Researcher: The target is malate dehydrogenase from leotiomyceta: MVKAVVAGASGGIGQPLSLLLKNSPLIDELALYDVVNTPGVAADLSHISSRAKISGHLPANDGAKAAFKDADIIVIPAGIPRNGDLLPMQRAPL

The starting antibody Fv, numbered sequentially along each chain, is: VH: QVQLVQSGAEVKKPGASVKVSCKASGYTSDMQLIHWVRQAPGQGLEWMGYIITGPDYAKYNEKFKGKATMTSDTSASTAYMELSSLRSDDTAVYYCARRAGPFGGFAYWGQGTTVTVSS VL: DIVMTQSPSTLSASVGDRVTITCKASQSIGKYLAWYQQKPGKAPKLLISDASSLQSGVPSRFSGSGSGTEFTLTISSLQPDDFATYFCQQNSINRTTFGQGTKLEIK

This is the structural model for those sequences.
């Protein structure tokens, strides 16, 4: 069982990264963490028919611990570059 | 570019504590995963744990639970590691480090903070 | 923990030599292995990520290969600047671990 977490998941880099990981056949659980919007992002991505079970987490109710506990992989996107180019687009293969 | 600048060298007596700082610059993310790595004199690299700055969620190598405490101040873009109840075998260089991308190695290292514990 | 074992622990070589350092993982780590160079009094410098991806600014005489449990770092023609200690590191999970190091000395 492999748990991955995207921190900053509601941002412009975090949402595409979450989509990529949701589609990975190697991940069993995908938790999203951010200060806003992660339940909605998780709900949107939950409609993808893939192996990973997805959940969205906010700071309230000890949400950081719920998201990060027992994670094998935690991915935090680098900031958005000034020109809008995104991130190293490496998938999360295991 | 990300730069990590650490606090200066410390000389401590056994039983004291020390707090090492790691200031990050050159990024736009409000959360970072900062690793801490120890290197005793003449020895290899030893992973101590990481902190996710912002929520201050930390994962410790069990060897350092109770010894190390990791915190952050996101308004100062600074991560901290405090070592308590220092012993002579805590003498080492302590590094903070960060990945460039999600799965690469540590592309960014602080310059290291030498902590010397002697009577 | 995933244990990373390097060999040899010390390697003596001359300028111009081809050298190879091996790193073995106690379980499969895919390609998620990094190599570092460290000189006395300095932080480690990342050379290679993902087993074989050379970091920007690293000379092309450095190369890496391997997957699963066995990995190698090769320096095709050793230069004076290459005498240092080398570490491997698994990055397949955030609980990362380092090999014990290989000291490359001038013969």
């Amino acid at each position: 069982m492999v748990k991955a977490v995207v921190a900053g998941a509601s941002g412009g880099i975090g949402q595409p990264l979450s989509l990529l990981l949701k589609n990975s056949p190697l991940i069993d659980e995908l938790a999203l963490y951010d200060v806003v919007n992660t339940p909605g992002v998780a709900a949107d991505l939950s409609h993808i028919s893939s192996r990973a079970k997805i959940s969205g987490h906010l700071p309230a109710n000890d949400g950081a611990k719920a998201a990060f506990k027992d994670a094998d992989i935690i991915v935090i996107p680098a900031g958005i570059p000034r020109n809008g180019d995104l991130l190293p687009m490496q998938r999360a293969p295991l | 570019q990300v730069q990590l600048v650490q606090s200066g060298a410390e000389v401590k007596k056994p039983g004291a504590s020390v707090k090492v700082s790691c200031k990050a610059s050159g990024y736009t993310s409000d959360m970072q995963l900062i690793h801490w790595v120890r290197q005793a004199p003449g020895q290899g690299l030893e992973w101590m744990g990481y902190i996710i700055t912002g929520p201050d969620y930390a994962k410790y190598n069990e060897k350092f639970k109770g010894k190390a405490t990791m915190t952050s101040d996101t308004s100062a873009s600074t991560a901290y590691m405090e070592l308590s109840s220092l012993r002579s075998d805590d003498t080492a260089v302590y590094y903070c480090a960060r990945r460039a991308g999600p799965f690469g190695g540590f592309a960014y290292w602080g310059q290291g903070t030498t902590v010397t514990v002697s009577s | 923990d995933i244990v990373m074992t390097q060999s040899p622990s010390t390697l003596s070589a001359s300028v111009g030599d081809r050298v190879t350092i091996t790193c073995k993982a106690s379980q499969s780590i895919g390609k998620y292995l990094a190599w570092y160079q460290q000189k006395p009094g300095k932080a480690p410098k990342l050379l290679i990520s993902d087993a074989s991806s050379l970091q920007s600014g690293v000379p092309s005489r450095f190369s890496g290969s391997g997957s699963g449990t066995e990995f190698t770092l090769t320096i095709s023609s050793l230069q004076p600047d290459d005498f240092a200690t080398y570490f491997c590191q698994q990055n397949s999970i955030n609980r990362t671990t380092f090999g014990q190091g290989t000291k490359l000395e001038i013969k």

Modeller: Every structure and effect on binding described here is computed, not measured.

Researcher: What does VH Ser29Phe/Met31Ile/Phe103Ser with VL Tyr32Phe do?

Modeller: It is expected to hurt. In the starting design, VH Met31 rests against target Ala7 and Tyr33, VH Phe103 against target Arg91, and VL Tyr32 against target Pro93 and Leu94. The mutant cannot be placed reliably, so its contacts offer no explanation.

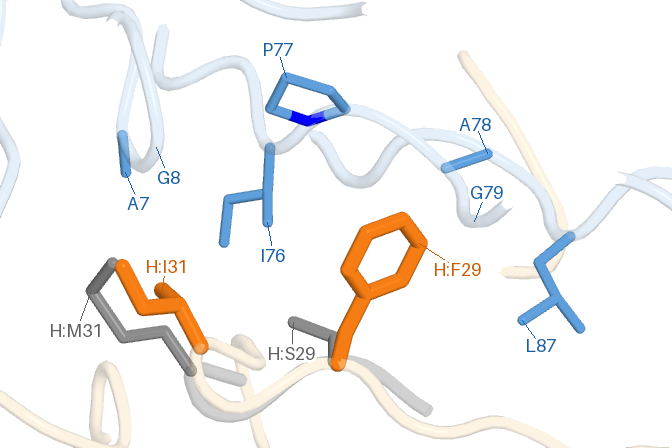
VH Ser29Phe/Met31Ile, old side chains gray and new ones orange, with target residues including Ala7, Ile76 and Gly79 in blue. In every panel, a dashed line is a polar contact in that particular model; the discussion ignores those that don't recur across predictions.

Researcher: And VL Asn94Thr alone?

Modeller: That is computed to be favorable, and the mutant becomes the incumbent, the design to build on. The asparagine only grazes target Asp72 and Ile74. The threonine forms a backbone-to-backbone hydrogen bond with Asp72 and also bonds to the backbone of Ile74, although VH Phe103 leaves target Arg91. Threonine's branched side chain favors an extended backbone, which may encourage this pairing.

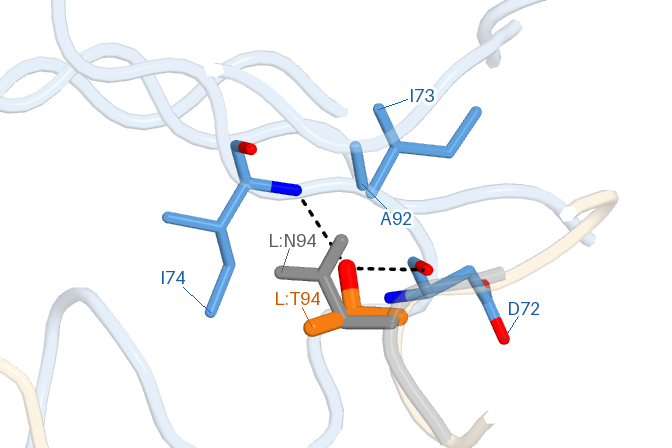
VL Asn94Thr with target Asp72, Ile73 and Ile74.

Researcher: What about VH Met31Ile/Arg99Lys/Phe103Ser with VL Thr96Ala?

Modeller: This set is expected to hurt badly. The binder shifts, VH residue 31 trades its packing on target Ala7 and Tyr33 for glancing contacts, and VH Ile52 loses target Ile76. VH Ser103 meets target Arg91, apparently too little to offset the lost hydrophobic packing.

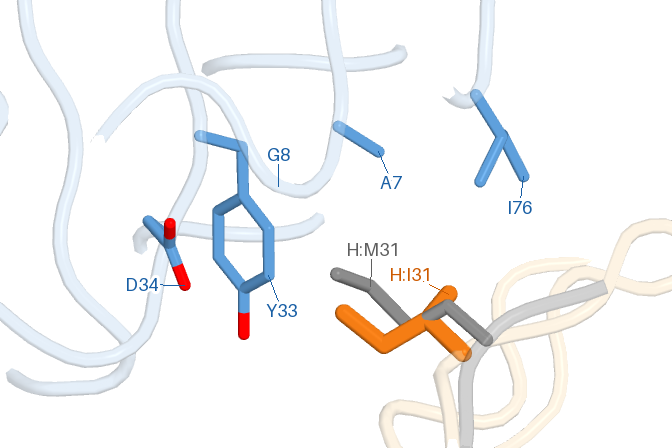
VH Met31Ile with target Ala7, Tyr33 and Ile76.

Researcher: How does VH Gln32Pro fare?

Modeller: It is computed to be unfavorable. Either residue just brushes target Ile76, but the binder moves and VL Tyr32 stops packing against target Leu94. Proline restricts the backbone, so the cost may come through loop shape.

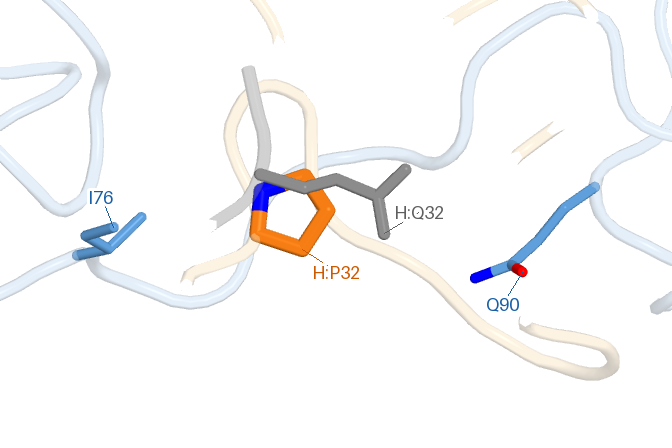
VH Gln32Pro with target Ile76 and Gln90.

Researcher: And VH Met31Thr/Gln32Ser/Pro102Ile with VL Tyr32Val?

Modeller: Together they are computed to be strongly unfavorable. Smaller residues replace VH Met31, which lies against target Ala7 and Tyr33, and VL Tyr32, which touches target Leu94 and bonds to its backbone. Lost reach is plausible, but there is no dependable model of the complex to confirm it.

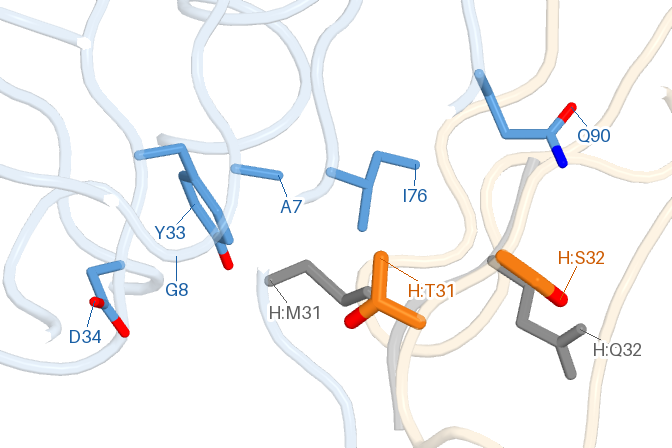
VH Met31Thr/Gln32Ser with target Ala7, Tyr33 and Ile76.

Researcher: What happens with VH Ile52Val/Ala100Gly and VL Asn91Thr/Thr94Asn?

Modeller: Predicted binding is about unchanged, so the incumbent stays. VH Val52 keeps target Phe68 and Ile74 but loses Ile76, which VH Met31 picks up. The restored VL Asn94 makes the same hydrogen bonds as threonine, so that pairing does not require threonine.

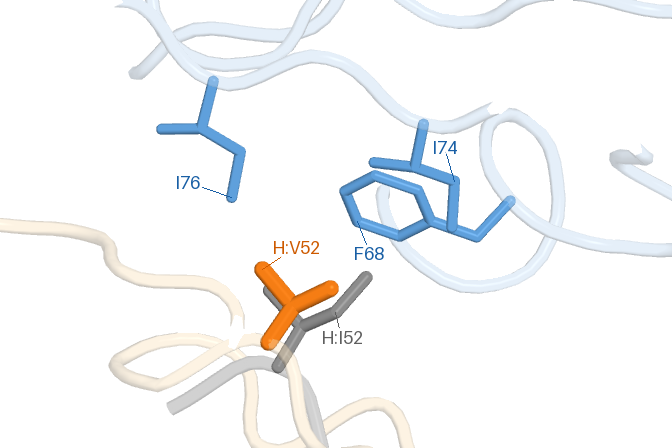
VH Ile52Val with target Phe68, Ile74 and Ile76.

Researcher: What of VH Pro55Leu/Tyr57Trp with VL Tyr32Ile/Ser92Gln?

Modeller: They are expected to hurt a great deal. In the incumbent, VH Pro55 sits against target Ala64, and VH Tyr57 against target Lys65 and Phe68. Larger residues might crowd that patch, but the mutant's placement is uncertain, and it also gives up VL Tyr32.

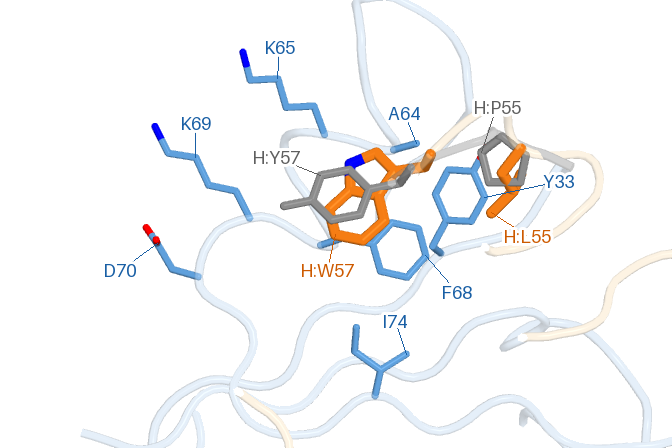
VH Pro55Leu/Tyr57Trp overlaid on the earlier design's pose, with target Ala64, Lys65 and Phe68.

Researcher: How about VH Ile52Val/Ala58Ser/Gly101Leu/Pro102Ala?

Modeller: This combination is expected to help, and it becomes the incumbent. In CDR-H3, faint contacts give way to packing: VH Leu101 against target Pro88 and Met89, and VH Ala102 against target Val75. VH Val52 keeps the isoleucine's partners, VH Ser58 has no steady contact, and VH Tyr57 loses target Lys65. The added nonpolar contact may explain the gain, though no substitution is isolated.

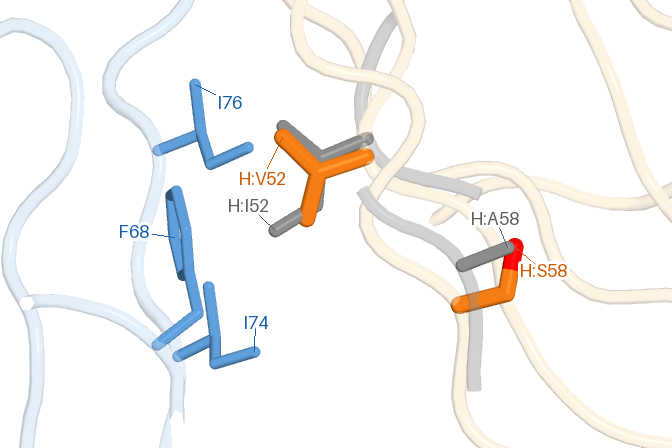
VH Ile52Val/Ala58Ser with target Phe68, Ile74 and Ile76.

Researcher: What does VH Met31Ile do by itself?

Modeller: Alone, it is computed to be unfavorable. Isoleucine keeps target Tyr33 but loses Ala7, and VH Val52 comes off target Ile76. In this arrangement, the longer, more flexible methionine seems to span the patch better.

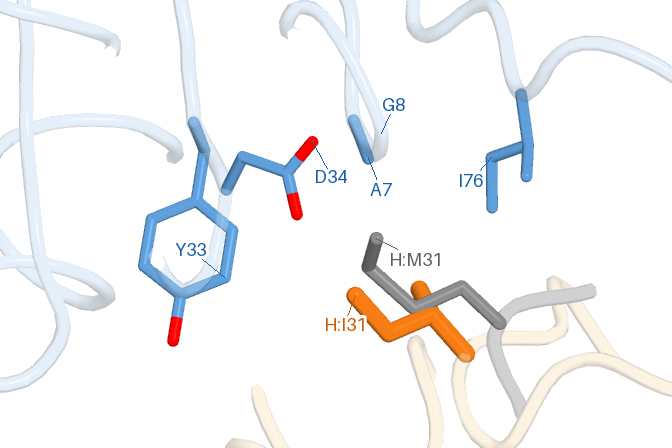
VH Met31Ile with target Ala7, Tyr33 and Ile76.

Researcher: And VL Gly30Tyr?

Modeller: It is computed to be roughly neutral and is not kept. Neither residue at this CDR-L1 position steadily engages the target. Elsewhere VH Pro55 gains target Tyr33, without evident benefit.

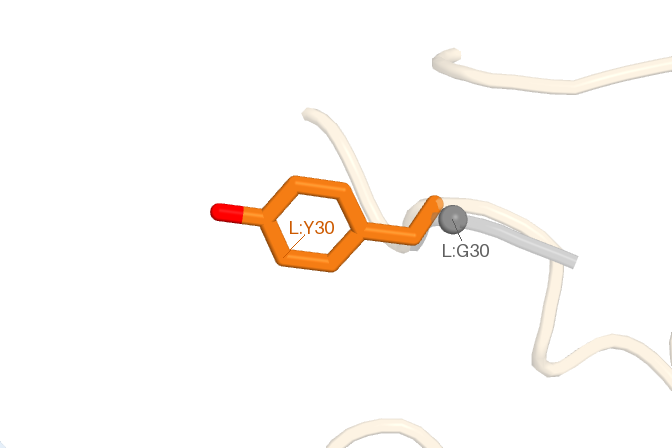
VL Gly30Tyr, with no target residue near enough to draw.

Researcher: What about VH Met31Ile/Leu101Gly/Ala102Phe with VL Thr94Asn?

Modeller: That is expected to hurt severely. VH Phe102 reaches target Leu17, Val75 and Met89, but glycine gives up the leucine's packing and the binder shifts. VH residue 31 moves from target Ala7 and Tyr33 to Ile76, and VL Tyr32 releases target Leu94. A well-packed aromatic ring apparently cannot repay losses across the interface.

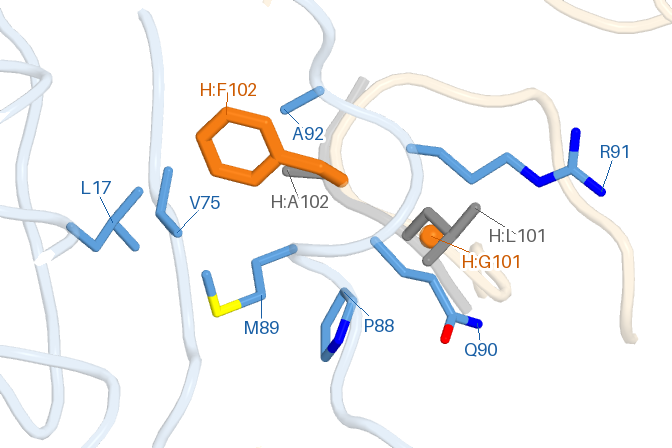
VH Leu101Gly/Ala102Phe with target Leu17, Val75, Pro88 and Met89.

Researcher: And VH Met31Ile/Pro55Ala/Ala102Gly with VL Thr94Asn?

Modeller: The computed effect is very unfavorable, and no trustworthy binding arrangement emerges. The substitutions trim side chains that meet target Ala64 and Val75, and include VH Met31Ile, already costly in this incumbent. Their separate shares are unknown.

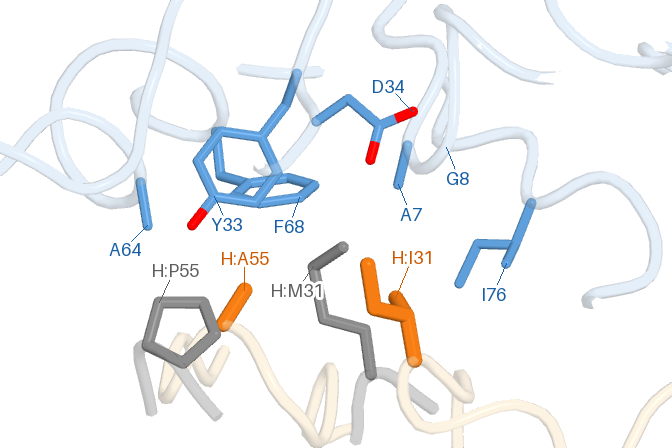
VH Met31Ile/Pro55Ala with target Ala7, Tyr33 and Ala64.

Researcher: How does VH Leu101Gly/Ala102Pro with VL Ser53Thr/Thr94Asn compare?

Modeller: It is expected to hurt substantially. VH Pro102 still meets target Val75, and VL Asn94 keeps the hydrogen bonds while adding packing on target Ile73 and Ile74. However, VH residue 101 loses target Pro88 and Met89 and the binder moves, which suggests the leucine matters.

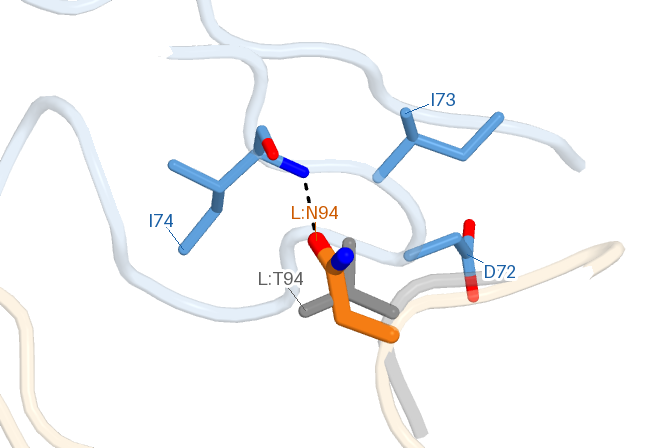
VL Thr94Asn with target Asp72, Ile73 and Ile74.

Researcher: What does VL Ile93Phe do?

Modeller: Little change is expected, and the incumbent stands. Phenylalanine keeps target Asp72 and adds Ile73, while VH Phe103 gains target Val75. The contacts do not explain why this extra packing brings no benefit.

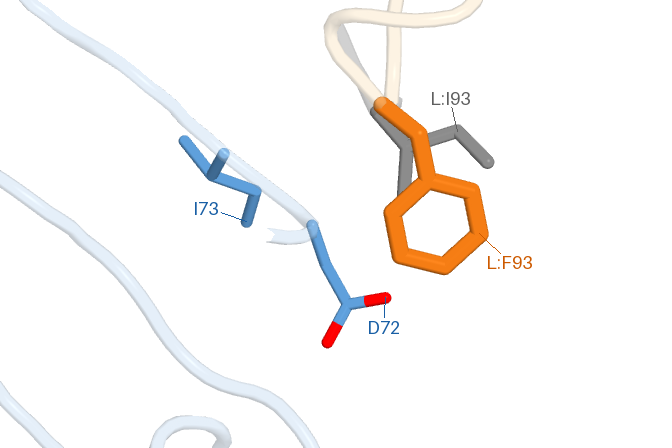
VL Ile93Phe with target Asp72 and Ile73.

Researcher: And VH Pro55Ala/Ser58Ala/Ala107Gly with VL Thr94Ser?

Modeller: This mutant is computed to be highly unfavorable. VL Ser94 preserves the hydrogen bonds, but VH residue 55 moves from target Ala64 to Tyr33 and Phe68, and VH Val52 loses target Ile74 and Ile76. The rigid proline may help hold CDR-H2 against those residues, though the other substitutions could contribute.

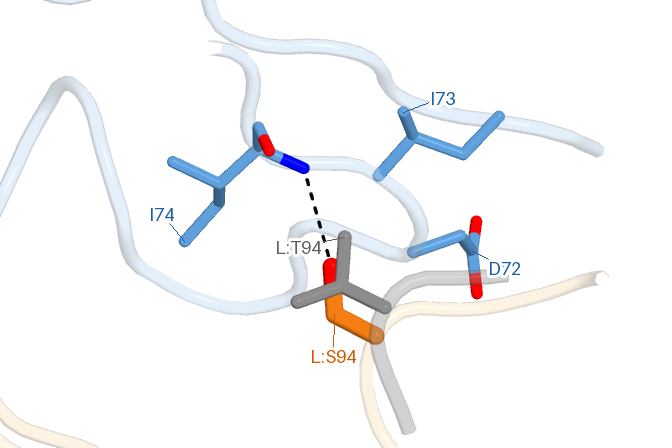
VL Thr94Ser with target Asp72, Ile73 and Ile74.

Researcher: What about VH Tyr27Ala/Met31Ile/Phe103Leu with VL Ser92Leu?

Modeller: These are expected to help, giving a new incumbent. The binder shifts, and VH residue 103 exchanges target Ile73 and Pro93 for Leu86 and Leu87. VL Leu92 packs against target Ile73, which serine only skimmed. VH Leu101 now meets target Gly79, and VH Ala102 pairs with that glycine's backbone. VH Ala27 makes no steady contact, VH Val52 loses target Ile76, and VL Tyr32 leaves target Leu94.

VH Ile31 now reaches target Ala7 as well as Tyr33, so its earlier cost seems to depend on how the binder sits. The gain belongs to the set as a whole.

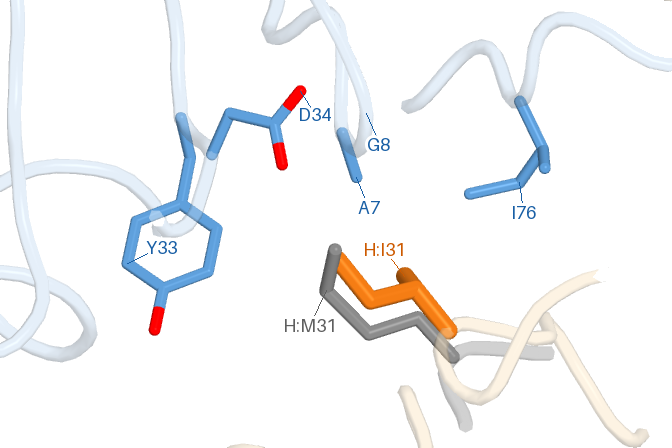
VH Met31Ile, the old binder overlaid on the new pose, with target Ala7, Tyr33 and Ile76.

Researcher: And VH Tyr50Arg/Arg98His/Ala100Val with VL Leu92Val?

Modeller: They are expected to hurt greatly. Arginine brings a charge where VH Tyr50 lies against the nonpolar target Ile74, and valine shortens the VL side chain that reaches target Ile73. Either could be costly, but the mutant's position is too uncertain to say.

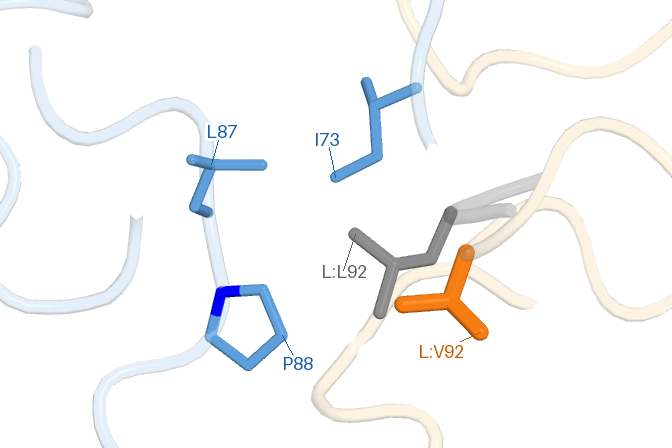
VL Leu92Val overlaid on the earlier design's pose, with target Ile73, Leu87 and Pro88.

Researcher: Which design comes out best overall?

Modeller: The one carrying VH Tyr27Ala/Met31Ile/Ile52Val/Ala58Ser/Gly101Leu/Pro102Ala/Phe103Leu and VL Ser92Leu/Asn94Thr. It is computed to be far more favorable than the start, with a confidently modelled interface.

Its sequence is: VH: QVQLVQSGAEVKKPGASVKVSCKASGATSDIQLIHWVRQAPGQGLEWMGYIVTGPDYSKYNEKFKGKATMTSDTSASTAYMELSSLRSDDTAVYYCARRALALGGFAYWGQGTTVTVSS VL: DIVMTQSPSTLSASVGDRVTITCKASQSIGKYLAWYQQKPGKAPKLLISDASSLQSGVPSRFSGSGSGTEFTLTISSLQPDDFATYFCQQNLITRTTFGQGTKLEIK

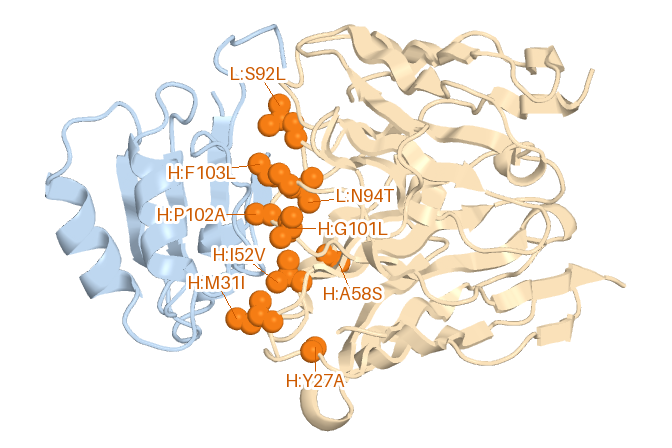
The final complex, target pale blue and binder pale orange, with side chains that differ from the start as orange spheres.

Researcher: What does this target want from a binder?

Modeller: The predictions favor nonpolar packing combined with hydrogen bonds to the target's backbone. VH Leu33, Tyr50 and Val52, with VL Leu92, cover target Phe68, Ile73, Ile74 and Ile76. VH Pro55 adds target Tyr33 and Ala64, and VH Tyr57 packs against target Phe68 and bonds to its backbone. VH position 31 suits a hydrophobic side chain that reaches target Ala7 and Tyr33, methionine or isoleucine depending on the pose. Aliphatic residues at VH 101 to 103 fit target Gly79, Leu86 and Leu87.

For the polar contacts, they favor VL Thr94 pairing with the backbone of target Asp72 and Ile74, and VL Tyr32 bonding to the backbone of target Asp85 and Leu87 while packing against Leu87 and Pro88.

They argue against proline at VH 32. Less directly, since these come only in combinations, they disfavor returning VH Leu101 to glycine, placing a charge at VH 50, and replacing VH Pro55 or VL Tyr32. Extra aromatic bulk at VL 30 or 93 is expected to offer little.